# Reading a Greasy Groove with Charged Edges

How do you hold a surface that is oily down the middle and charged along its rim? That is the problem here. The target is an unannotated protein from an actinomycete bacterium, possibly one domain of something larger, and the binder is a 64-residue minibinder.

Target sequence: MPRAQRVEVALLKSIAGHYVINAEASQVRYAEQQKLLTELVEAILESAPSALESFFLQDWQNAQTDQMRLRVVIDQVASLTDPGAKALHKRLVRPN

Starting binder sequence: MSELILKLVRETLKVIYEGGSKAEAERVIKEALKNAKNEEEKEEIKRVAPDLSILFDVLKANMS

This is the structural model for those sequences.
């Protein structure tokens, strides 16, 4: 293998190593967020309507079916920022 | 909230928790329809299916 191709192969191996490290960091963040969000959805469903922010509370009260109530929970989760989701999870999952 | 809906939500959340795909989440719905006890359960599953799909998408979007 010519010298220029050996250098190119070495660079590609270095880039692949970088992607592996970044993929591992992404997997850790992904697993933490998976746990947080799945626990949060279950906790909101268990504690609704008391777990709902006031913006969504009227929609919950007006819902005619349990399918519509599920949609209210989904909408609240979709509206949360990362800090907001973490704060609500702490309140509902680890209250004291 | 109906036990059927809660069961489907928990199964969808389990797919998400295990790092599963949208196709695996859709199989939750297909299996529920296959196992439905009567036409009323089938209709409830069909009504909630779009919301379960949205739930999956919302949680996946917040994870990337």
């Amino acid at each position: 293998m010519p010298r220029a191709q050996r250098v190119e192969v070495a660079l590609l191996k270095s880039i692949a190593g970088h992607y592996v490290i970044n993929a591992e960091a992404s997997q850790v963040r992904y697993a933490e967020q998976q746990k947080l969000l799945t626990e949060l959805v279950e906790a909101i469903l268990e504690s609704a309507p008391s777990a709902l922010e006031s913006f969504f509370l009227q929609d919950w009260q007006n819902a005619q079916t349990d399918q519509m109530r599920l949609r209210v929970v989904i909408d609240q989760v979709a509206s949360l920022t990362d800090p907001g989701a973490k704060a609500l999870h702490k309140r509902l999952v680890r209250p004291n | 909230m109906s036990e059927l809906i809660l069961k489907l939500v928990r199964e969808t959340l389990k797919v998400i928790y295990e790092g599963g795909s949208k196709a695996e989440a859709e199989r939750v719905i297909k299996e529920a329809l296959k196992n439905a006890k009567n036409e009323e359960e089938k209709e409830e599953i069909k009504r909630v299916a779009p919301d379960l799909s949205i739930l999956f998408d919302v949680l996946k979007a917040n994870m990337s």

On the target, Leu37, Val41, Leu45, Leu70, Ile74 and Val77 form a hydrophobic strip. Around it lie Gln33, Gln34 and Gln67, acidic Glu42, Glu46 and Asp66, and basic Arg71. The binder covers this site with its first and third helices and its N-terminal loop. Every structure and every verdict on binding in this talk is computed by a prediction model; none is measured.

Each trial alters the parent, the best design so far. Try to guess each outcome before it comes.

## Trial 1: tyrosine 17 to arginine, methionine 63 to asparagine

In the starting design, binder Tyr17, on the first helix, rests against target Lys35. Binder Met63, near the end of the third helix, covers target Tyr30, Gln33, Gln34 and Leu37.

The pair is predicted to be beneficial, and both mutations enter the parent. Arg17 now hydrogen-bonds to target Thr38. Asn63 gives up Leu37 but hydrogen-bonds to the backbone of Tyr30 and stays against both glutamines. A short polar side chain probably suits that polar corner, though the trial cannot divide the credit.

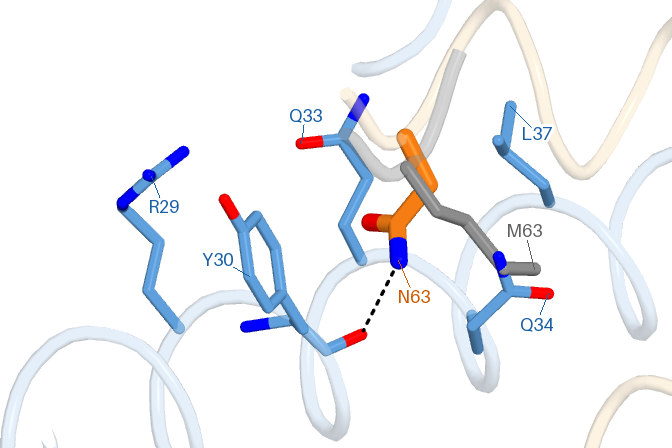
Methionine 63 to asparagine, old side chain gray and new one orange, beside target residues Tyr30, Gln33, Gln34 and Leu37 in blue. Dashes in these pictures mark polar contacts in a single prediction; the text follows the consensus of the predictions, so the two can differ.

## Trial 2: leucine 52 to alanine, valine 58 to leucine

Both positions are on the third helix. Leu52 only grazes target Leu70, while Val58 sits against target Val77 and Ala78.

This double mutant ranks lower than the parent, which stands. Ala52 has no lasting contact with the target. Leu58 keeps its neighbors and adds target Leu11, yet binder Leu13 loses Glu42 and Asn63 loses both glutamines. Perhaps the bulkier Leu58 disturbs the fit elsewhere.

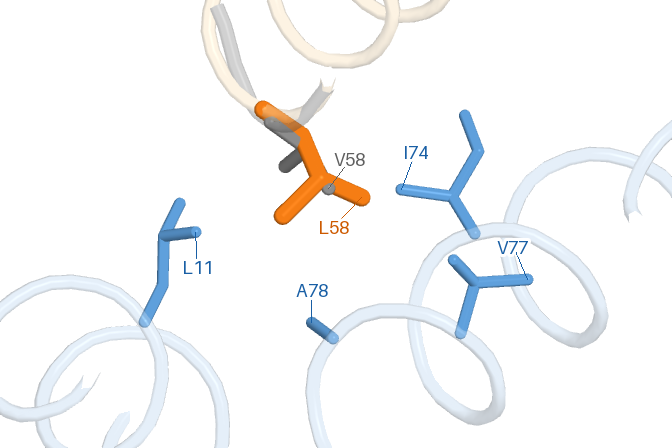
Valine 58 to leucine, with target residues Leu11, Ile74, Val77 and Ala78.

## Trial 3: leucine 59 to glycine, asparagine 63 to histidine

Leu59 fills the space over target Leu37, Thr38 and Val41. Asn63 holds the Tyr30 backbone and lies against Gln33 and Gln34.

Together the mutations are predicted to impair binding, and the parent is kept. Gly59 has no side chain to offer the strip; only its backbone hydrogen-bonds, to Gln34. His63 swings away to brush target Asp82. The likely cost is lost hydrophobic cover at 59 and lost polar contacts at 63.

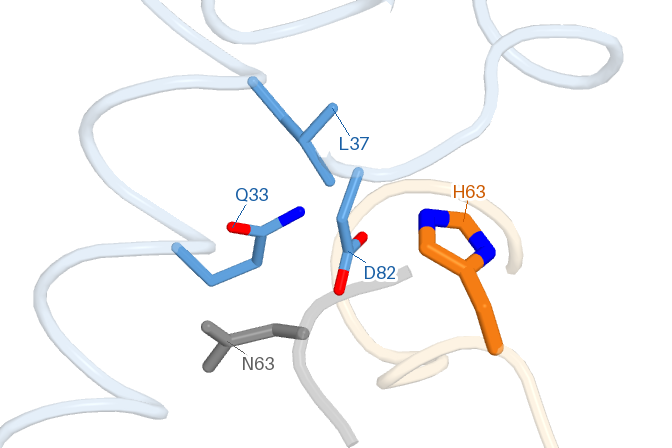
Asparagine 63 to histidine, with target residues Gln33, Leu37 and Asp82.

## Trial 4: arginine 47 to histidine, leucine 55 to asparagine, serine 64 to glutamate

Arg47 and Ser64 are marginal, lightly touching target Gln67 and Tyr30. Leu55 is more deeply engaged, against target Val41 and Ile74.

The triple mutant ranks far lower, so nothing is carried forward. The model no longer places the binder reliably, which leaves no new contacts to interpret. Putting polar Asn55 against two greasy residues is a plausible culprit, but the trial does not isolate it.

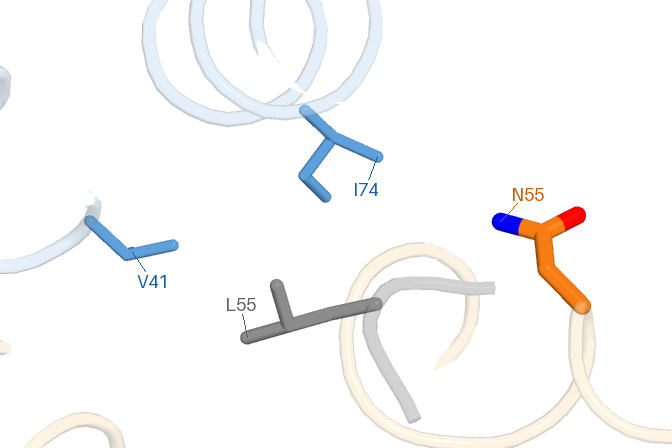
Leucine 55 to asparagine, with target residues Val41 and Ile74.

## Trial 5: leucine 59 to aspartate, lysine 60 to leucine

Leu59 still covers Leu37, Thr38 and Val41. Its neighbor Lys60 does little more than brush target Gln34.

The result is predicted to be deleterious, and the parent remains. Leu60 finds plenty to touch: target Gln33, Leu37, Leu80, Asp82 and Ala85. Asp59, however, hardly meets the target, and the whole binder shifts. A charged side chain is probably a poor replacement for leucine over this strip.

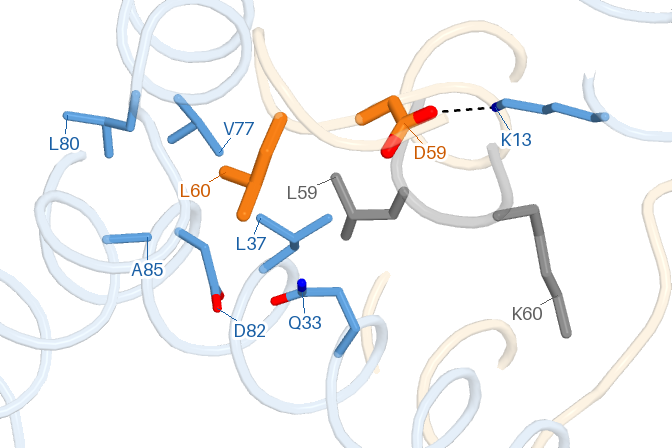
Lysine 60 to leucine and leucine 59 to aspartate, with target residues including Gln33, Leu37, Leu80, Asp82 and Ala85.

## Trial 6: valine 48 to isoleucine, asparagine 62 to methionine

Val48 lies against target Gln67. Asn62 skims several target residues, among them Leu37, Val77 and Ala78, without settling on any.

This trial is predicted to improve binding, and both mutations join the parent. Ile48 reaches Leu70 as well as Gln67, and Met62 settles firmly on Leu37, Val77 and Ala78. The likely reason is simple: more hydrophobic surface meets a hydrophobic patch.

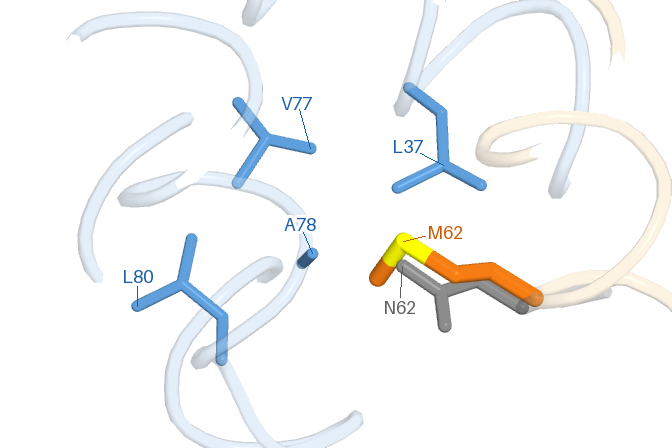
Asparagine 62 to methionine, with target residues Leu37, Val77, Ala78 and Leu80.

## Trial 7: glutamate 44 to leucine, leucine 59 to histidine

Binder Glu44 sits near target Asp66, negative beside negative. Leu59 keeps its place over Leu37, Thr38 and Val41.

Relieving that repulsion looks tempting, yet the variant ranks far below the parent, which is retained. Leu44 makes no steady contact. His59 touches Tyr30, Gln34 and Leu37 but leaves Thr38 and Val41, and binder Arg10 loses its salt bridge with Glu46. Weaker hydrophobic cover at 59 may explain part of the drop.

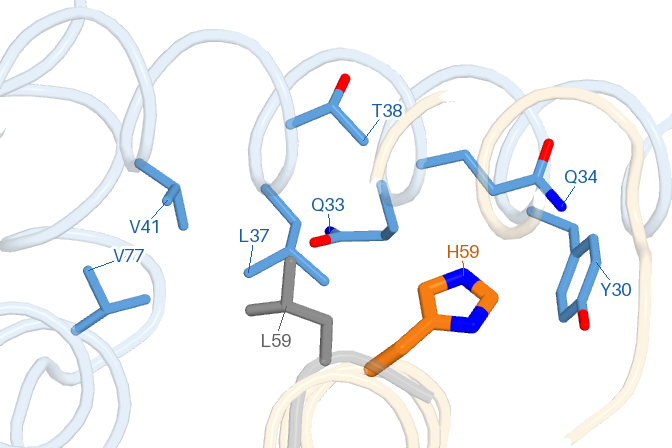
Leucine 59 to histidine, with target residues Tyr30, Gln34, Leu37, Thr38 and Val41.

## Trial 8: methionine 1 to lysine, leucine 59 to phenylalanine

Met1, in the N-terminal loop, covers target Leu45, Asp66, Arg69 and Leu70. Leu59 is mutated again, this time to a large aromatic.

The pair is predicted to be strongly deleterious, and the parent is unchanged. Phe59 touches the same three residues as leucine did, so contacts there do not explain the fall. Lys1 hydrogen-bonds to the backbone of Leu45 and Glu46 but gives up methionine's hydrophobic contacts, a possible cause.

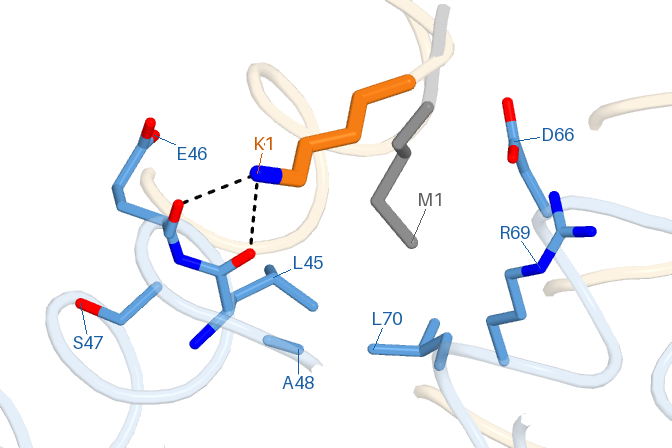
Methionine 1 to lysine, with target residues Leu45, Glu46, Asp66, Arg69 and Leu70.

## Trial 9: arginine 10 to isoleucine, isoleucine 16 to aspartate, isoleucine 54 to valine

Arg10 forms salt bridges with target Glu42 and Glu46. Ile16 rests on Thr38, and Ile54 on Ile74.

The triple mutant ranks far lower and is dropped. Its predicted placement is too uncertain to read contacts from. Isoleucine cannot replace arginine's positive charge between two glutamates, which probably matters, though three mutations are tangled together.

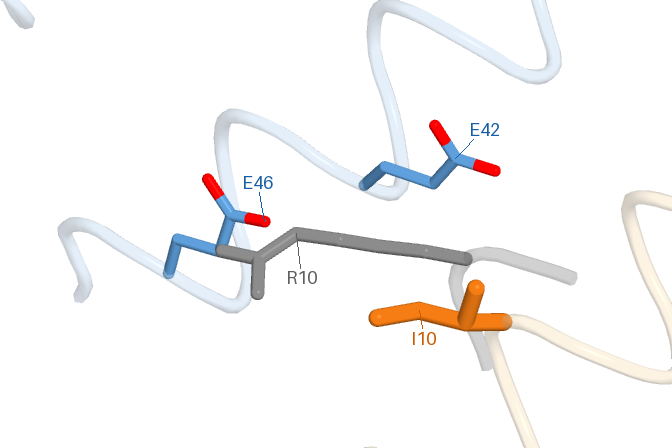
Arginine 10 to isoleucine, with target residues Glu42 and Glu46.

## Trial 10: serine 2 to methionine, glutamate 44 to asparagine, asparagine 63 to lysine

The backbone of Ser2 hydrogen-bonds to Asp66, and Glu44 again faces that aspartate. Asn63 holds Tyr30, Gln33 and Gln34.

Binding is predicted to suffer badly, so the parent stays. Met2 keeps the backbone bond and adds contact with Asp66, but neighboring Met1 loses Leu45, Arg69 and Leu70. Asn44 touches nothing steadily, and Lys63 keeps only Tyr30. The lost contacts at both ends of the binder are a likely factor.

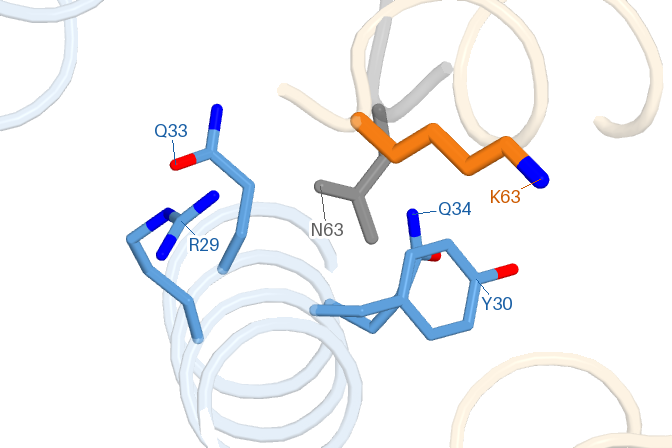
Asparagine 63 to lysine, with target residues Tyr30, Gln33 and Gln34.

## Trial 11: isoleucine 16 to leucine, lysine 60 to leucine

Ile16 sits on Thr38. Lys60 still only skims Gln34.

The pair is predicted to be neutral, and the parent is kept. Leu16 holds Thr38 and gains Gln34, partly through a backbone hydrogen bond, while Leu60 merely grazes Tyr30. Ile54 loses Ile74 and Leu59 loses Leu37, so gains and losses may roughly cancel.

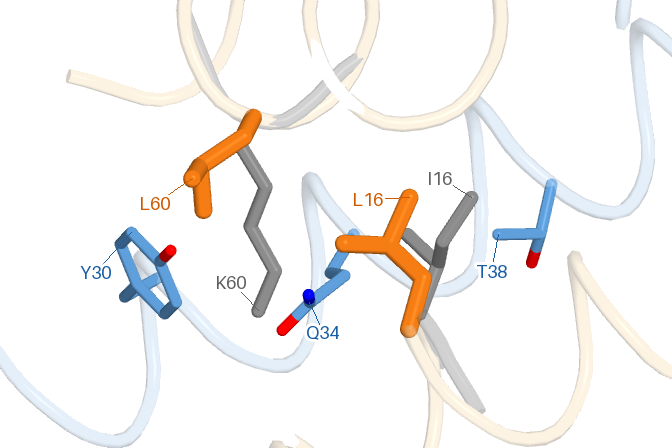
Isoleucine 16 to leucine and lysine 60 to leucine, with target residues Tyr30, Gln34 and Thr38.

## Trial 12: arginine 10 to aspartate, leucine 13 to glutamine, arginine 17 to glutamine

All three line the first helix. Arg10 pairs with Glu42 and Glu46, Leu13 covers Thr38, Val41 and Glu42, and Arg17 lies against Thr38.

This set ranks far below the parent and goes no further. No dependable arrangement emerges. Asp10 would bring negative charge toward two glutamates, so repulsion is a reasonable suspicion.

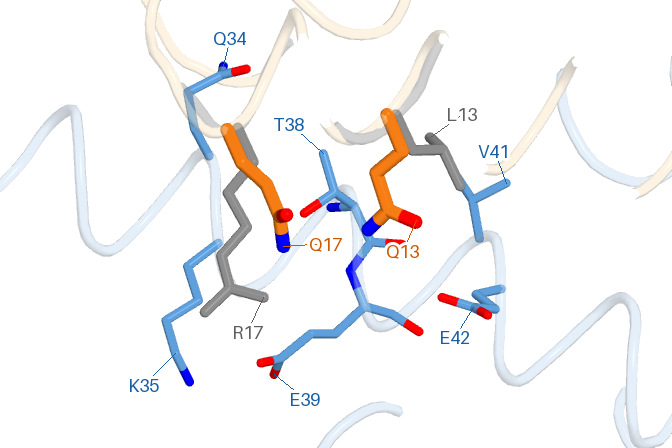
Leucine 13 to glutamine and arginine 17 to glutamine, with target residues including Thr38, Val41 and Glu42.

## Trial 13: isoleucine 5 to serine, valine 9 to isoleucine, aspartate 51 to glutamate

Ile5 lies against Asp66, a greasy side chain beside a charge. Val9 touches Leu70. Asp51 hydrogen-bonds to Gln67 and also contacts Leu70.

The trio is predicted to be beneficial, and all three mutations enter the parent. Ser5 hydrogen-bonds to Asp66, Ile9 spans Leu45 and Leu70, and Glu51 keeps Gln67 while forming a salt bridge with Arg71. Each change matches its neighbors better in polarity, size or reach, but the gain belongs to the set.

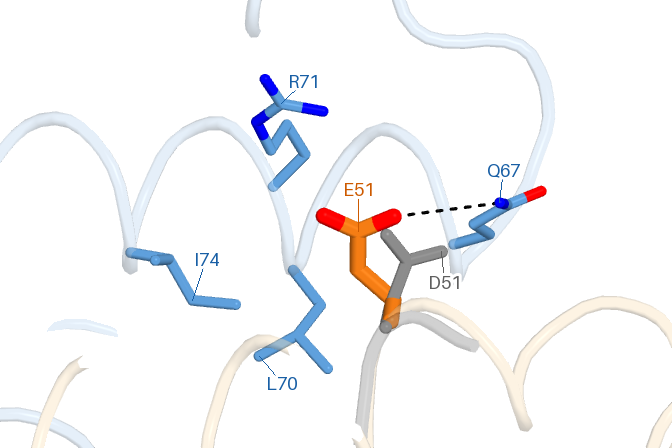
Aspartate 51 to glutamate, with target residues Gln67, Leu70, Arg71 and Ile74.

## Trial 14: isoleucine 9 to leucine, arginine 10 to methionine, asparagine 63 to methionine

Ile9 covers Leu45 and Leu70, and Arg10 bridges Glu42 and Glu46. Asn63 now hydrogen-bonds to Gln34 as well as to the Tyr30 backbone.

The combination ranks lower, leaving the parent in place. Leu9 has only a light hold on its two leucines, Met10 keeps Glu42 without any salt bridge, and Met63 regains Leu37 but loses its hydrogen bonds. Lost charge pairing at 10 is one likely contributor.

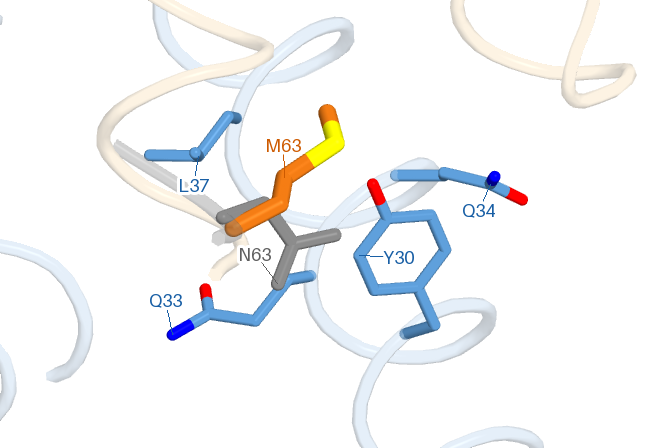
Asparagine 63 to methionine, with target residues Tyr30, Gln33, Gln34 and Leu37.

## Trial 15: arginine 10 to isoleucine, leucine 13 to phenylalanine

Arg10 still has its two glutamates, and Leu13 still covers Thr38, Val41 and Glu42.

Here the prediction is severe: binding is strongly impaired, and the parent holds. The binder has no reliable placement, so the contacts cannot say which mutation does the damage. Losing the positive charge at 10 remains a plausible part of it.

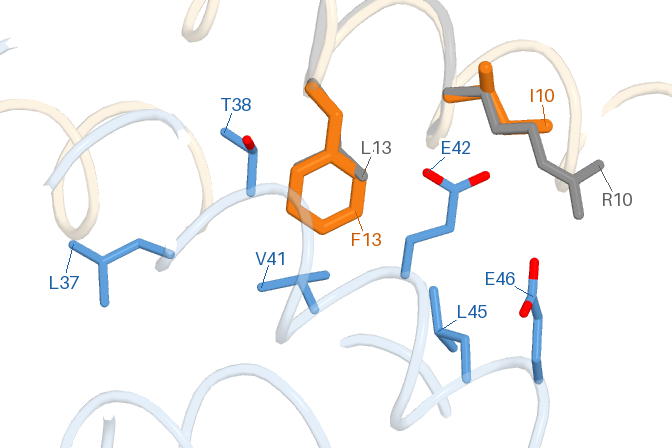
Leucine 13 to phenylalanine and arginine 10 to isoleucine, with target residues including Thr38, Val41, Glu42 and Glu46.

## Trial 16: serine 2 to aspartate, asparagine 63 to tyrosine

Ser2 now hydrogen-bonds to Asp66 through both backbone and side chain. Asn63 keeps its polar contacts with Tyr30, Gln33 and Gln34.

The double mutant is predicted to be deleterious and is set aside. Asp2 retains the backbone bond but places a second negative charge beside Asp66. Tyr63 touches Gln33 and Leu37 and loses the hydrogen bonds. Repulsion at 2 probably contributes.

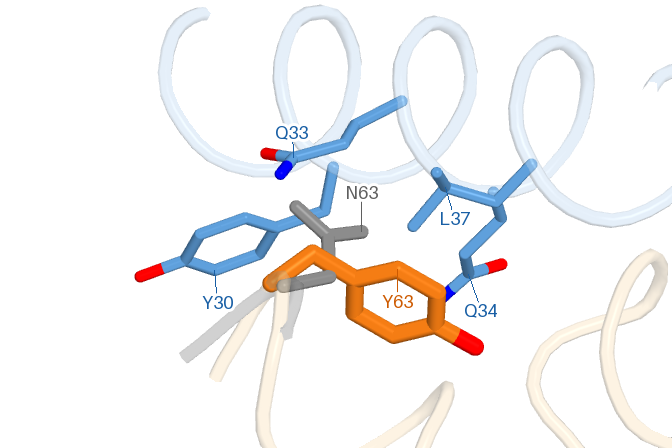
Asparagine 63 to tyrosine, with target residues Tyr30, Gln33, Gln34 and Leu37.

## Trial 17: isoleucine 9 to leucine, glutamate 51 to arginine

Ile9 covers Leu45 and Leu70. Glu51 bonds to Gln67 and pairs with Arg71.

The variant ranks far lower, and the parent survives. Its placement on the target is not trustworthy. Arg51 would set positive charge against Arg71, so repulsion is the likeliest simple explanation, with Leu9 a possible accomplice.

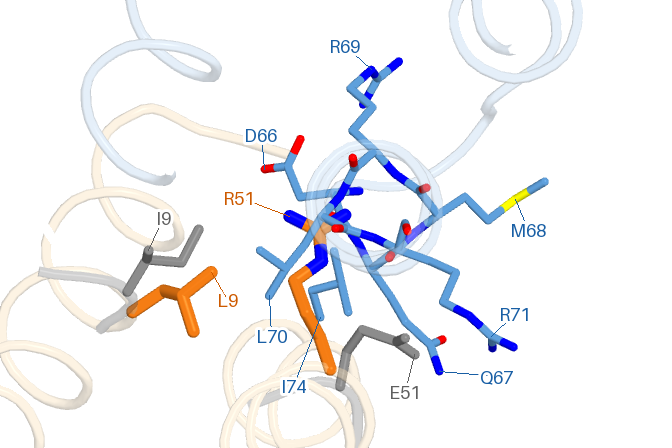
Glutamate 51 to arginine and isoleucine 9 to leucine, with target residues including Gln67, Leu70, Arg71 and Ile74.

## Trial 18: serine 5 to asparagine, glutamate 51 to threonine

Ser5 hydrogen-bonds to Asp66. Glu51 has its bond to Gln67 and its salt bridge with Arg71.

Surprisingly, perhaps, the outcome is predicted to be neutral, and the parent is retained. Asn5 preserves the bond to Asp66. Thr51 loses both polar links but still touches Gln67, Leu70 and Arg71. The salt bridge at 51 therefore seems helpful at most, not essential.

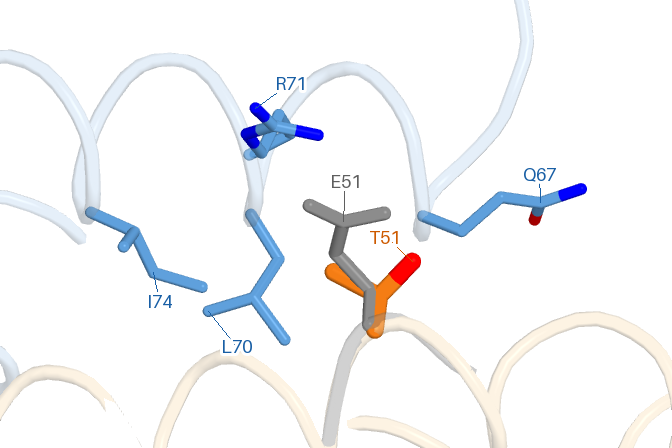
Glutamate 51 to threonine, with target residues Gln67, Leu70, Arg71 and Ile74.

## Trial 19: leucine 59 to methionine, methionine 62 to tyrosine

Leu59 covers Leu37, Thr38 and Val41, while Met62 covers Leu37, Val77 and Ala78.

The pair is predicted to impair binding, and the parent is unchanged. Met59 keeps all its neighbors. Tyr62 gains hydrogen bonds to Asp82 and to the backbone of Leu80 and Thr81, but leaves Val77 and Ala78. Those new polar links may not repay the lost hydrophobic contact.

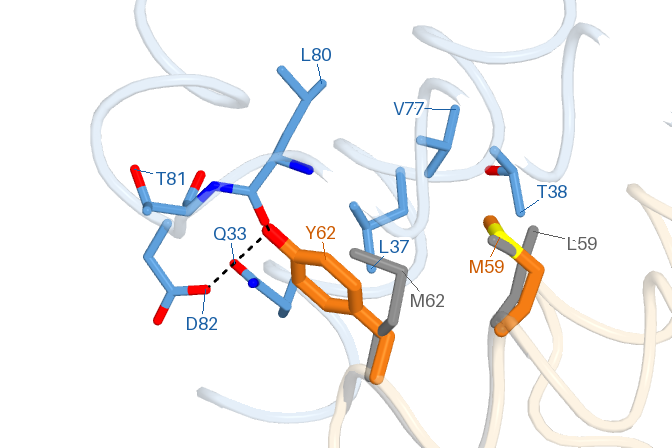
Methionine 62 to tyrosine and leucine 59 to methionine, with target residues including Leu37, Val77, Leu80, Thr81 and Asp82.

## What this target wants from a binder

The best design is the parent set in trial 13, predicted to rank far above the start. It carries Ser5, Ile9, Arg17, Ile48, Glu51, Met62 and Asn63.

Final binder sequence: MSELSLKLIRETLKVIREGGSKAEAERVIKEALKNAKNEEEKEEIKRIAPELSILFDVLKAMNS

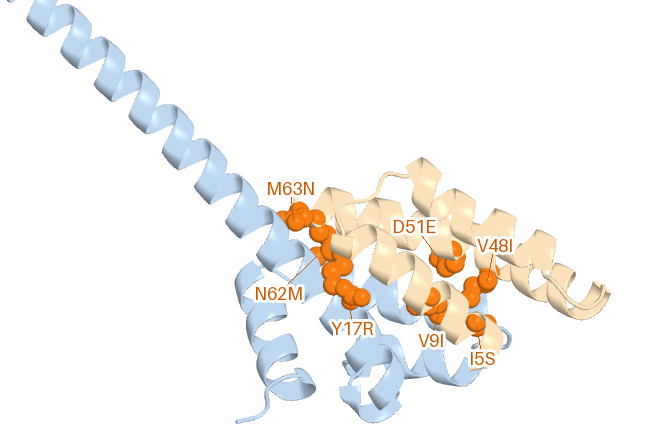
The whole final complex, target pale blue and binder pale orange, with side chains that differ from the start as orange spheres.

The predictions favor a hydrophobic core with matched charges around it. Along the strip, they favor leucine at binder positions 13, 55 and 59, isoleucine at 9 and 48, and methionine at 62. Position 59 is the most tested: glycine, aspartate, histidine, phenylalanine and methionine all appear in losing trials, though always with a partner mutation. Even similar contacts are no guarantee there.

At the rim, Arg10 faces Glu42 and Glu46, and every trial that removes it ranks lower, again in company. Near Asp66, a small polar residue at 5 looks suitable, and serine at 2 is safer than aspartate. Removing Glu44 never helps in these combinations, despite its closeness to Asp66. Position 51 tolerates glutamate or threonine, while arginine, facing Arg71, is best avoided. At 63, asparagine fits the polar corner; histidine, lysine, methionine and tyrosine all come in losing sets.

So keep the middle greasy and well filled, set opposite charges against the rim, and do not count a new contact as a gain until you have seen what it displaces.